# Designing a minibinder against an alphaproteobacterial polynucleotide kinase

This site on a polynucleotide kinase from Alphaproteobacteria posed a problem of mixed chemistry. A binder had to cover small nonpolar side chains on helices and neighboring loops while accommodating the acidic and basic residues scattered among them.

Target sequence, possibly a single domain of the enzyme: MSRDKDKSKSGWIGVDLDGTLAYYDKWRGIEHVGDPIKLMCDRVRGWLTEGKEVKIFTARVTKPKNTIRDGGAQIRAVKAPIEAFCVKEFGVVLEITNVKDFQLIELWDDRAVQVARNTGKKEIWNAWDEGYEKALKDY

Starting design, a helical minibinder of 94 residues: GKEELLKKMKKMLKEQKKILKELKKKFEDSSLVNYIERVIDLLDEMIEVVDEALESGDEADEVFEEFGLTIEQAYAIIQILQEAIEALQEMAKQ

This is the structural model for those sequences.
């Protein structure tokens, strides 16, 4: 039985903020979120249009800062620039988390290395790996 | 000075709150209402901190430190919120 696509829970896509959705070259304070990275923001817009659940997965909301409840003044100040970014870029507010749960279906992060399931090997060769292998064969 | 900046911030915060209360009415059945309410709560807290800082004179920095922000960081957040409010206003025209 199909459900409302906005309520369907097939899982969520986690997207990092700094360096993935927004330009990042160094930490500039909680109040700063870099310029949107068009390709990644367009990808998120497409997922949202398809009814997929997207969450911002970021270290900025580290649990120790929110020890008793998430309504503390400091955690609200950390989230405000991120939520403003979401409103400006997507017209909606995405949930912000740093917790991986069983519903995560994929993670988009500039510092992630994908591992081929059950192998311990990188899933994707880079251009250097390909060029090196070709050079060895042509030798 | 700091007093002049704090008074400017208070004006900006009060105006932002006024606009958000009107915008809330236009998004009554969307998740943006929850966002608007969270921002209004933050603005209320910031107004209280700004008022305390204005009353504290030379100790204004200490007042903000207890809130967890510098005065400059708070001002930057107000400017960021202004951009979000303008985006919401544009959405409400559609």
């Amino acid at each position: 039985m199909s459900r409302d696509k906005d309520k369907s829970k097939s899982g969520w896509i986690g997207v990092d903020l700094d360096g993935t959705l927004a330009y990042y070259d160094k930490w500039r304070g909680i109040e700063h979120v870099g310029d949107p990275i068009k390709l990644m923001c367009d990808r998120v817009r497409g997922w949202l249009t398809e009814g997929k659940e997207v969450k911002i997965f970021t270290a900025r909301v580290t649990k120790p800062k929110n020890t008793i409840r998430d309504g503390g003044a400091q955690i609200r100040a950390v989230k405000a620039p991120i939520e403003a970014f979401c409103v400006k870029e997507f017209g909606v507010v995405l949930e912000i988390t740093n917790v991986k749960d069983f519903q995560l279906i994929e993670l988009w992060d500039d510092r992630a290395v994908q591992v081929a399931r059950n192998t311990g090997k990188k899933e994707i060769w880079n251009a250097w790996d390909e060029g090196y292998e070709k050079a060895l064969k042509d030798y | 000075g700091k007093e002049e900046l704090l008074k400017k911030m208070k004006k900006m915060l009060k105006e932002q709150k006024k606009i958000l209360k009107e915008l809330k009415k236009k998004f009554e059945d969307s998740s943006l209402v929850n966002y608007i309410e969270r921002v209004i709560d933050l603005l209320d807290e910031m107004i209280e901190v700004v008022d305390e800082a204005l009353e504290s004179g030379d100790e204004a920095d200490e007042v903000f430190e207890e809130f967890g922000l510098t005065i400059e960081q708070a001002y930057a957040i107000i400017q960021i919120l202004q951009e979000a409010i303008e985006a919401l206003q544009e959405m409400a025209k559609q």

All structures and binding changes came from a prediction model's assessment of each variant, and none was measured. Each step mutated the binder in the baseline, the best design up to that point.

## 1. Ala76Leu

Ala76Leu scored below the baseline. Alanine at this position in the binder's helix 4 rested against the target's Glu31, and so did leucine. The added bulk found no new partner and may have crowded the glutamate.

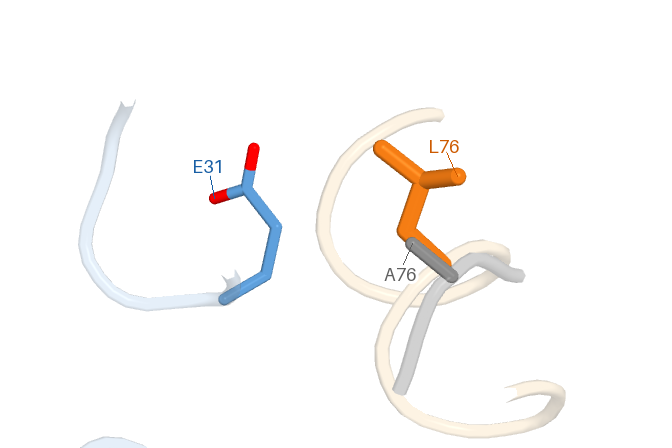
Ala76Leu beside the target's Glu31, with the old side chain in gray, the new one in orange and target residues in blue. Dashes in these pictures mark polar contacts in a single prediction; the text goes by what most predictions agree on, which may be fewer bonds.

## 2. Ala87His

Ala87His was predicted to be strongly deleterious. The helix 4 alanine had lain against the target's Lys88, but with histidine the binder could not be placed reliably. The ring probably needed more room than was available.

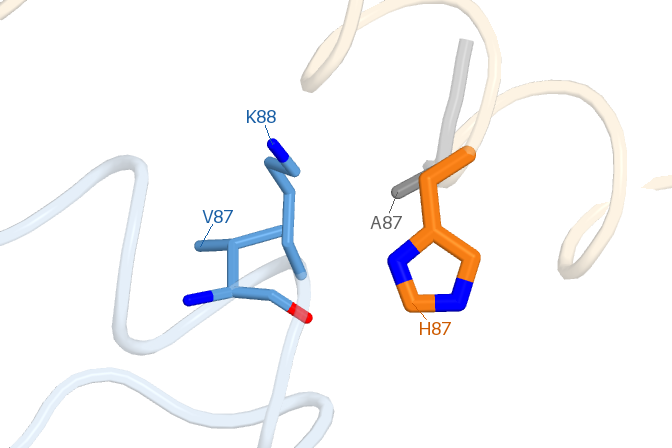
Ala87His laid onto the earlier design's pose, with the target's Val87 and Lys88.

## 3. Glu83Lys

With Glu83Lys, computed binding fell sharply. The binder's Glu83, on helix 4, had formed a salt bridge with the target's Lys88. Reversing the charge left no dependable model of the complex, plausibly because the two lysines repelled each other.

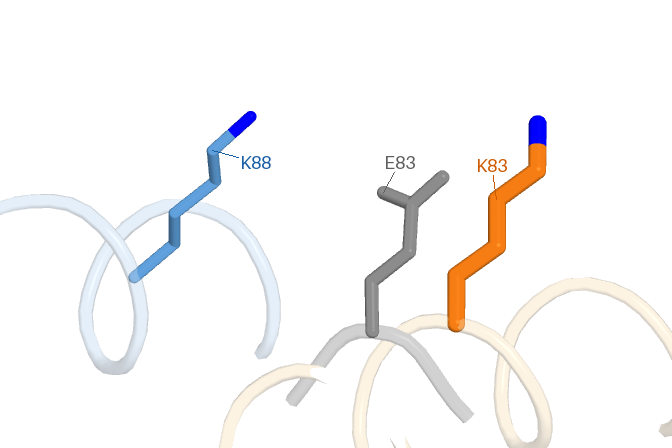
Glu83Lys and the target's Lys88.

## 4. Ala87Glu

Ala87Glu scored far below the baseline. Glutamate might have paired with the target's Lys88, yet the alanine's contact gave way to an uncertain binding mode. Together with histidine, this suggested that the position needed a small side chain.

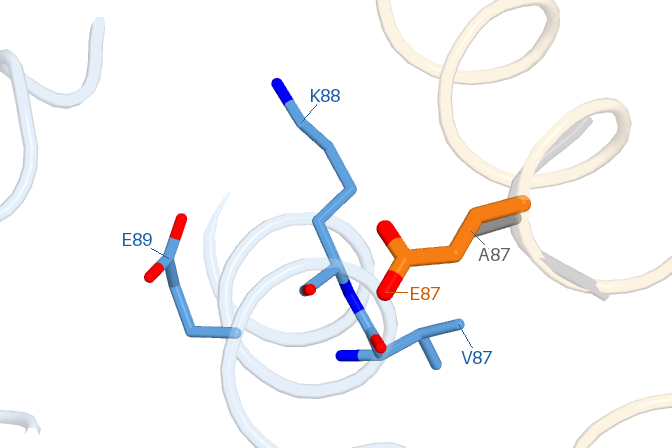
Ala87Glu laid onto the earlier design's pose, with the target's Val87, Lys88 and Glu89.

## 5. Glu83Asp

Glu83Asp was predicted to be roughly neutral and was not kept. The shorter acid only grazed the target's Lys88, losing the salt bridge, and the binder's Ala87 also lost contact with that lysine. A nearby negative charge was apparently enough, even without direct pairing.

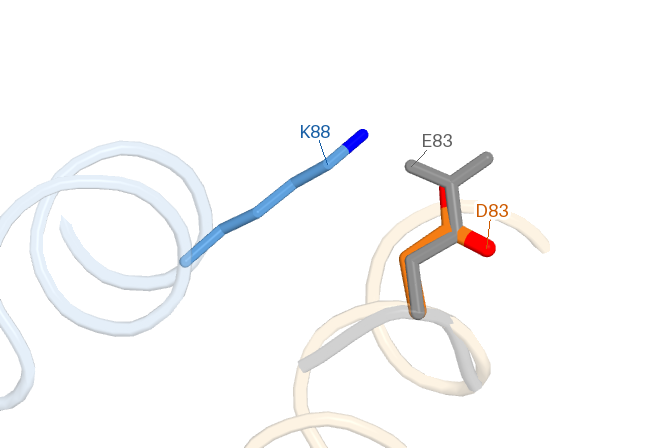
Glu83Asp and the target's Lys88.

## 6. Glu45Asp

Computed binding went up with Glu45Asp, which became part of the baseline. On helix 2, aspartate preserved the glutamate's salt bridge to the target's Arg76 and added packing against the target's Ala73. Being one methylene shorter may have let it fit more snugly while keeping the charge.

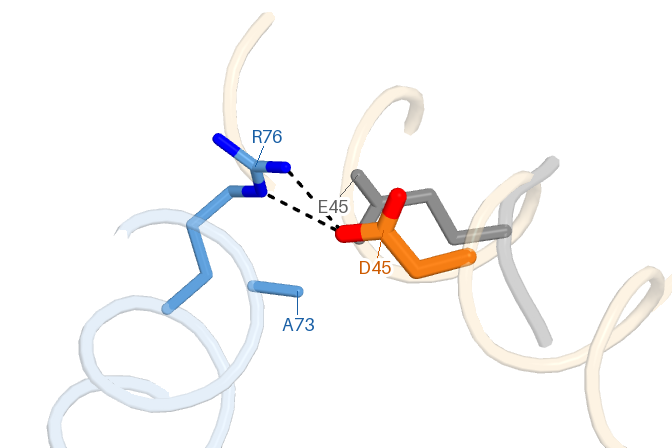
Glu45Asp with the target's Ala73 and Arg76.

## 7. Leu32Ser

Leu32Ser sent computed binding steeply down. The helix 2 leucine had only brushed the target's loop at Gly91, Val92 and Val93, yet the serine variant had no reliable placement. Such light contact hardly explained the loss; leucine may also have supported the binder's fold.

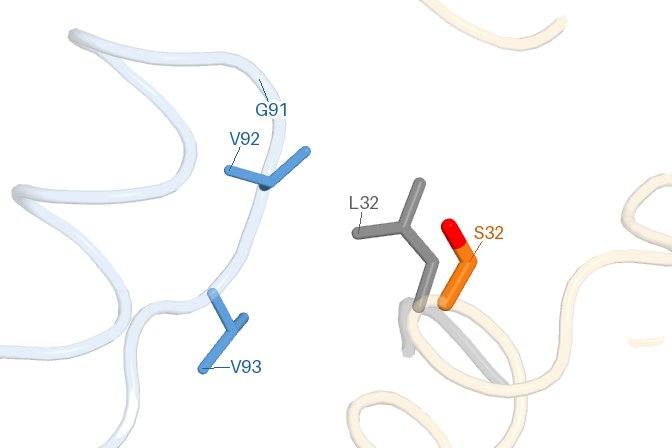
Leu32Ser near the target's Gly91, Val92 and Val93.

## 8. Arg38Phe

The prediction for Arg38Phe was strongly deleterious. Arginine on helix 2 had made a salt bridge with the target's Glu83, and phenylalanine left the arrangement of the complex unresolved. An uncharged ring was probably a poor partner for that carboxylate.

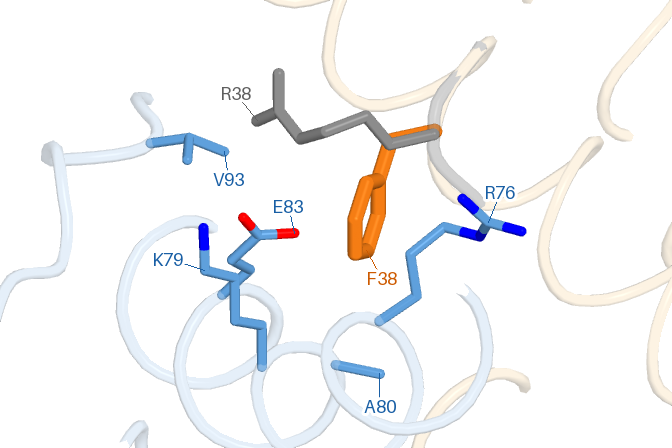
Arg38Phe with the target's Arg76, Lys79, Ala80, Glu83 and Val93.

## 9. Leu81Ile

Leu81Ile scored well below the baseline. Leucine on helix 4 had made only marginal contact with the target's Ala80, and its isomer yielded no trustworthy complex. The contacts offered little explanation, though branching next to the backbone may have disturbed helix packing.

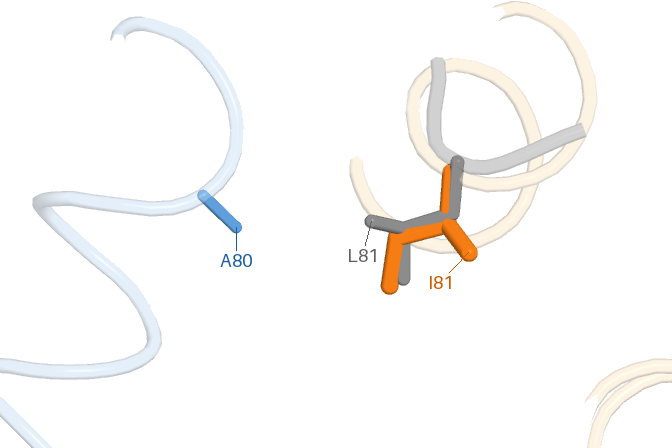
Leu81Ile near the target's Ala80.

## 10. Ser31Asn

Ser31Asn scored far above the baseline and was carried forward alongside Glu45Asp. Serine on helix 2 had made no consistent contact. Asparagine packed against the target's Val92 and Val93 and hydrogen-bonded to the Val93 backbone. Its longer reach and amide group seemed well suited to a loop with an accessible main chain.

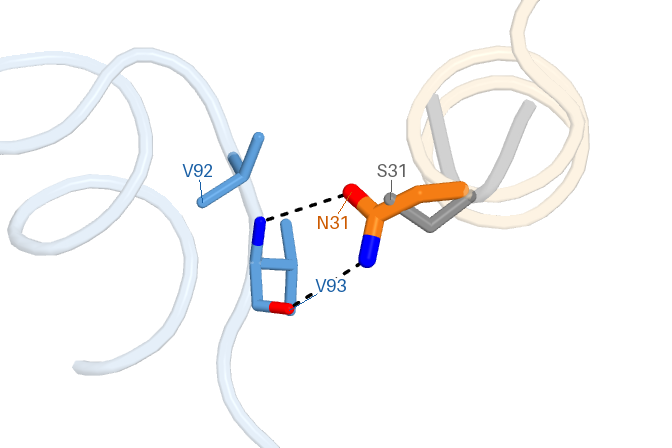
Ser31Asn with the target's Val92 and Val93.

## 11. Gln79Leu

Computed binding dropped a long way with Gln79Leu. Neither side chain at this helix 4 position touched the target consistently, so the contacts did not account for the result.

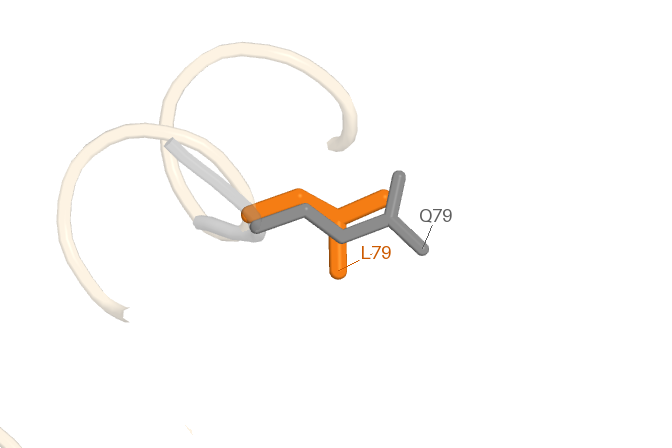
Gln79Leu, with no target residue close enough to be drawn.

## 12. Glu83Ile

Glu83Ile was predicted to be highly deleterious. The salt bridge to the target's Lys88 was reduced to a glancing contact. Aspartate had been equally distant without a penalty, so the loss of negative charge, shared with the lysine variant, was the likelier cause.

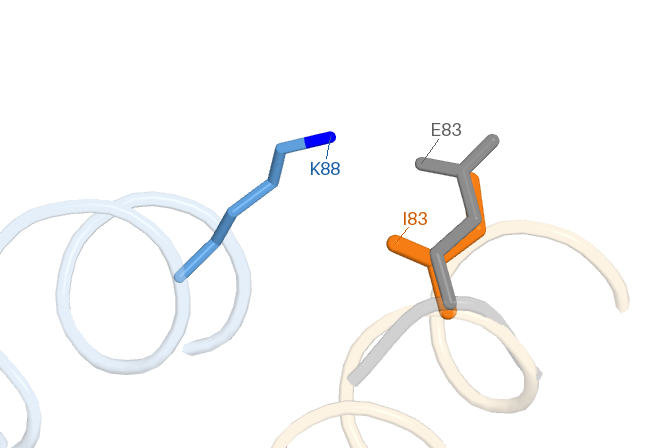
Glu83Ile and the target's Lys88.

## 13. Val33Ile

Val33Ile scored much lower than the baseline. Neither residue at this helix 2 position engaged the target steadily, and the binder's Leu32 even gained packing against the target's Val92. The contacts left the drop unexplained.

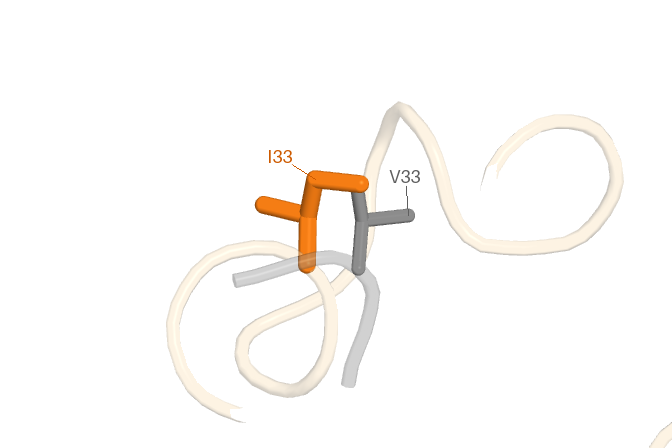
Val33Ile, with no target residue near enough to be shown.

## 14. Asp29His

Asp29His brought computed binding down substantially. Aspartate, in a binder loop, had skimmed the target's Val92, whereas histidine made no lasting contact. The binder's Leu32 gained packing on Val92, but its Asn31 lost the hydrogen bond to the target's Val93 and its Phe67 left the target's Ala73. The aspartate may have helped position helix 2.

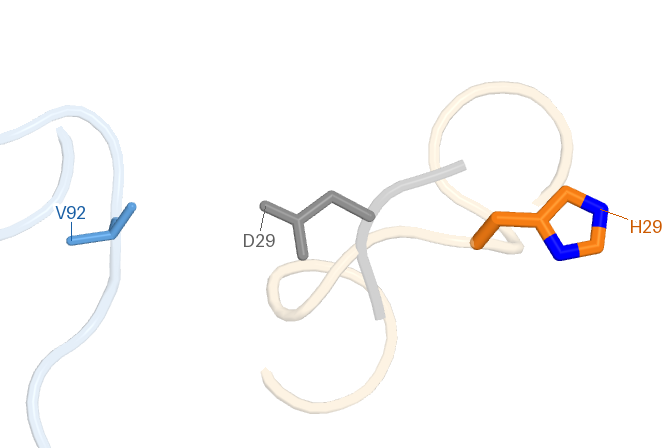
Asp29His near the target's Val92.

## 15. Leu88Pro

Leu88Pro was predicted to be severely deleterious. Leucine had packed against the target's Val87, which proline scarcely reached. The binder's Gln73 also lost its hydrogen bond and packing with the target's Glu31, and the binder's Glu83 lost its salt bridge to Lys88. Proline cannot donate a backbone hydrogen bond and probably distorted helix 4, which carried all three binder residues.

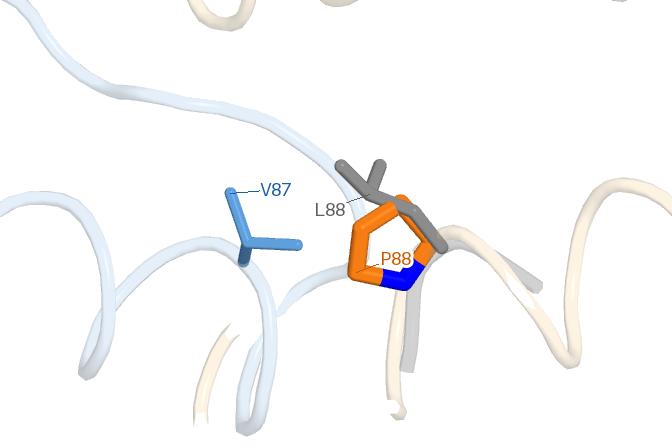
Leu88Pro and the target's Val87.

## 16. Leu42Trp

Leu42Trp scored far below the baseline. The helix 2 leucine had nestled against the target's Arg76 and Ala77, while tryptophan gave no credible docked structure. The indole was likely too large to fit between the helices.

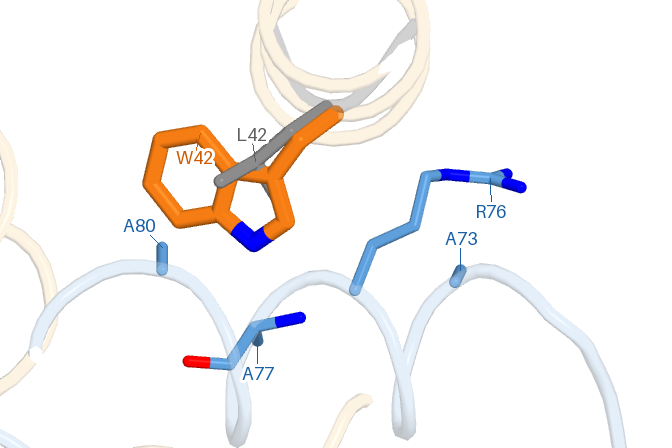
Leu42Trp laid onto the earlier design's pose, with the target's Ala73, Arg76, Ala77 and Ala80.

## 17. Ile77Gln

Under Ile77Gln, computed binding went down markedly. Isoleucine on helix 4 had packed against the target's Glu31, and with glutamine the binder's position became uncertain. Although an amide can hydrogen-bond to glutamate, nonpolar packing seemed to matter more here.

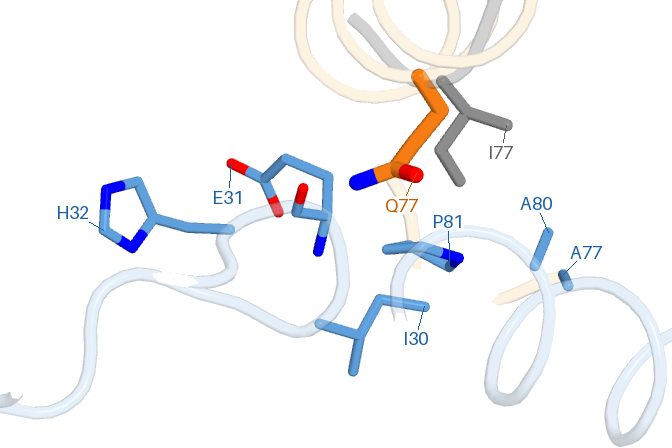
Ile77Gln laid onto the earlier design's pose, with the target's Ile30, Glu31, His32, Ala77, Ala80 and Pro81.

## 18. Asp45Ala

Asp45Ala was predicted to be strongly deleterious. Alanine lost both the salt bridge to the target's Arg76 and the packing on its Ala73. This suggested that shortening the side chain helped only while a carboxylate could still reach the arginine.

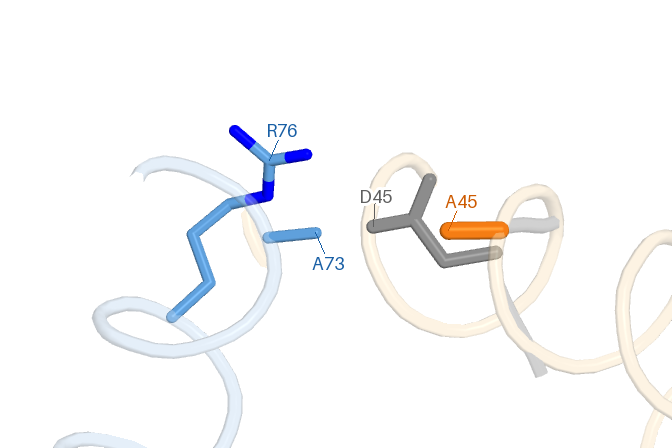
Asp45Ala with the target's Ala73 and Arg76.

## The final design

The best design was Ser31Asn/Glu45Asp, from step 10. It scored far above the starting design, and its interface was predicted with confidence.

Final sequence: GKEELLKKMKKMLKEQKKILKELKKKFEDSNLVNYIERVIDLLDDMIEVVDEALESGDEADEVFEEFGLTIEQAYAIIQILQEAIEALQEMAKQ

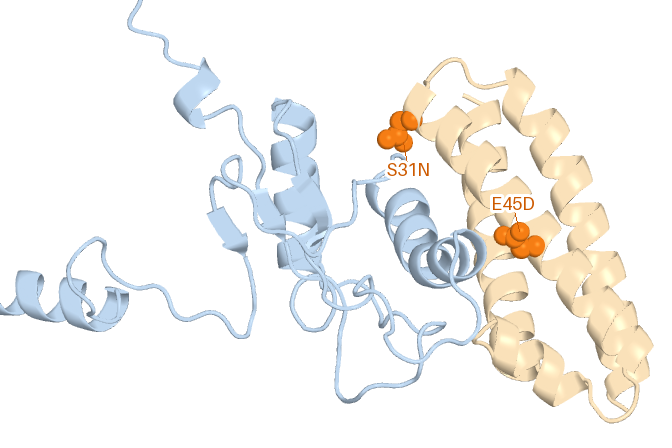
The whole final complex, with the target in pale blue, the binder in pale orange and the side chains that differ from the start as orange spheres.

## What the predictions favor

Binder helices 2 and 4 carried most of the modelled interface. The predictions favored asparagine at binder position 31, reaching the target's Val93 backbone, and complementary charges: arginine at 38 for the target's Glu83, aspartate at 45 for its Arg76, and either acid at 83 near its Lys88.

Nonpolar positions appeared to need a close match in size, with alanine at binder positions 76 and 87, leucine at 42 and 88, and isoleucine at 77. Other contacts went untested, including the binder's Tyr35 on the target's Glu83, Val87 and Val93, and salt bridges from the binder's Glu52 and Glu66 to the target's Arg69.

The predictions argued against removing the complementary charges, enlarging closely packed side chains, making position 77 polar or putting proline into helix 4. They also favored keeping the binder's Asp29, Leu32, Val33, Gln79 and Leu81, where mutations carried large computed penalties despite little or no direct contact with the target.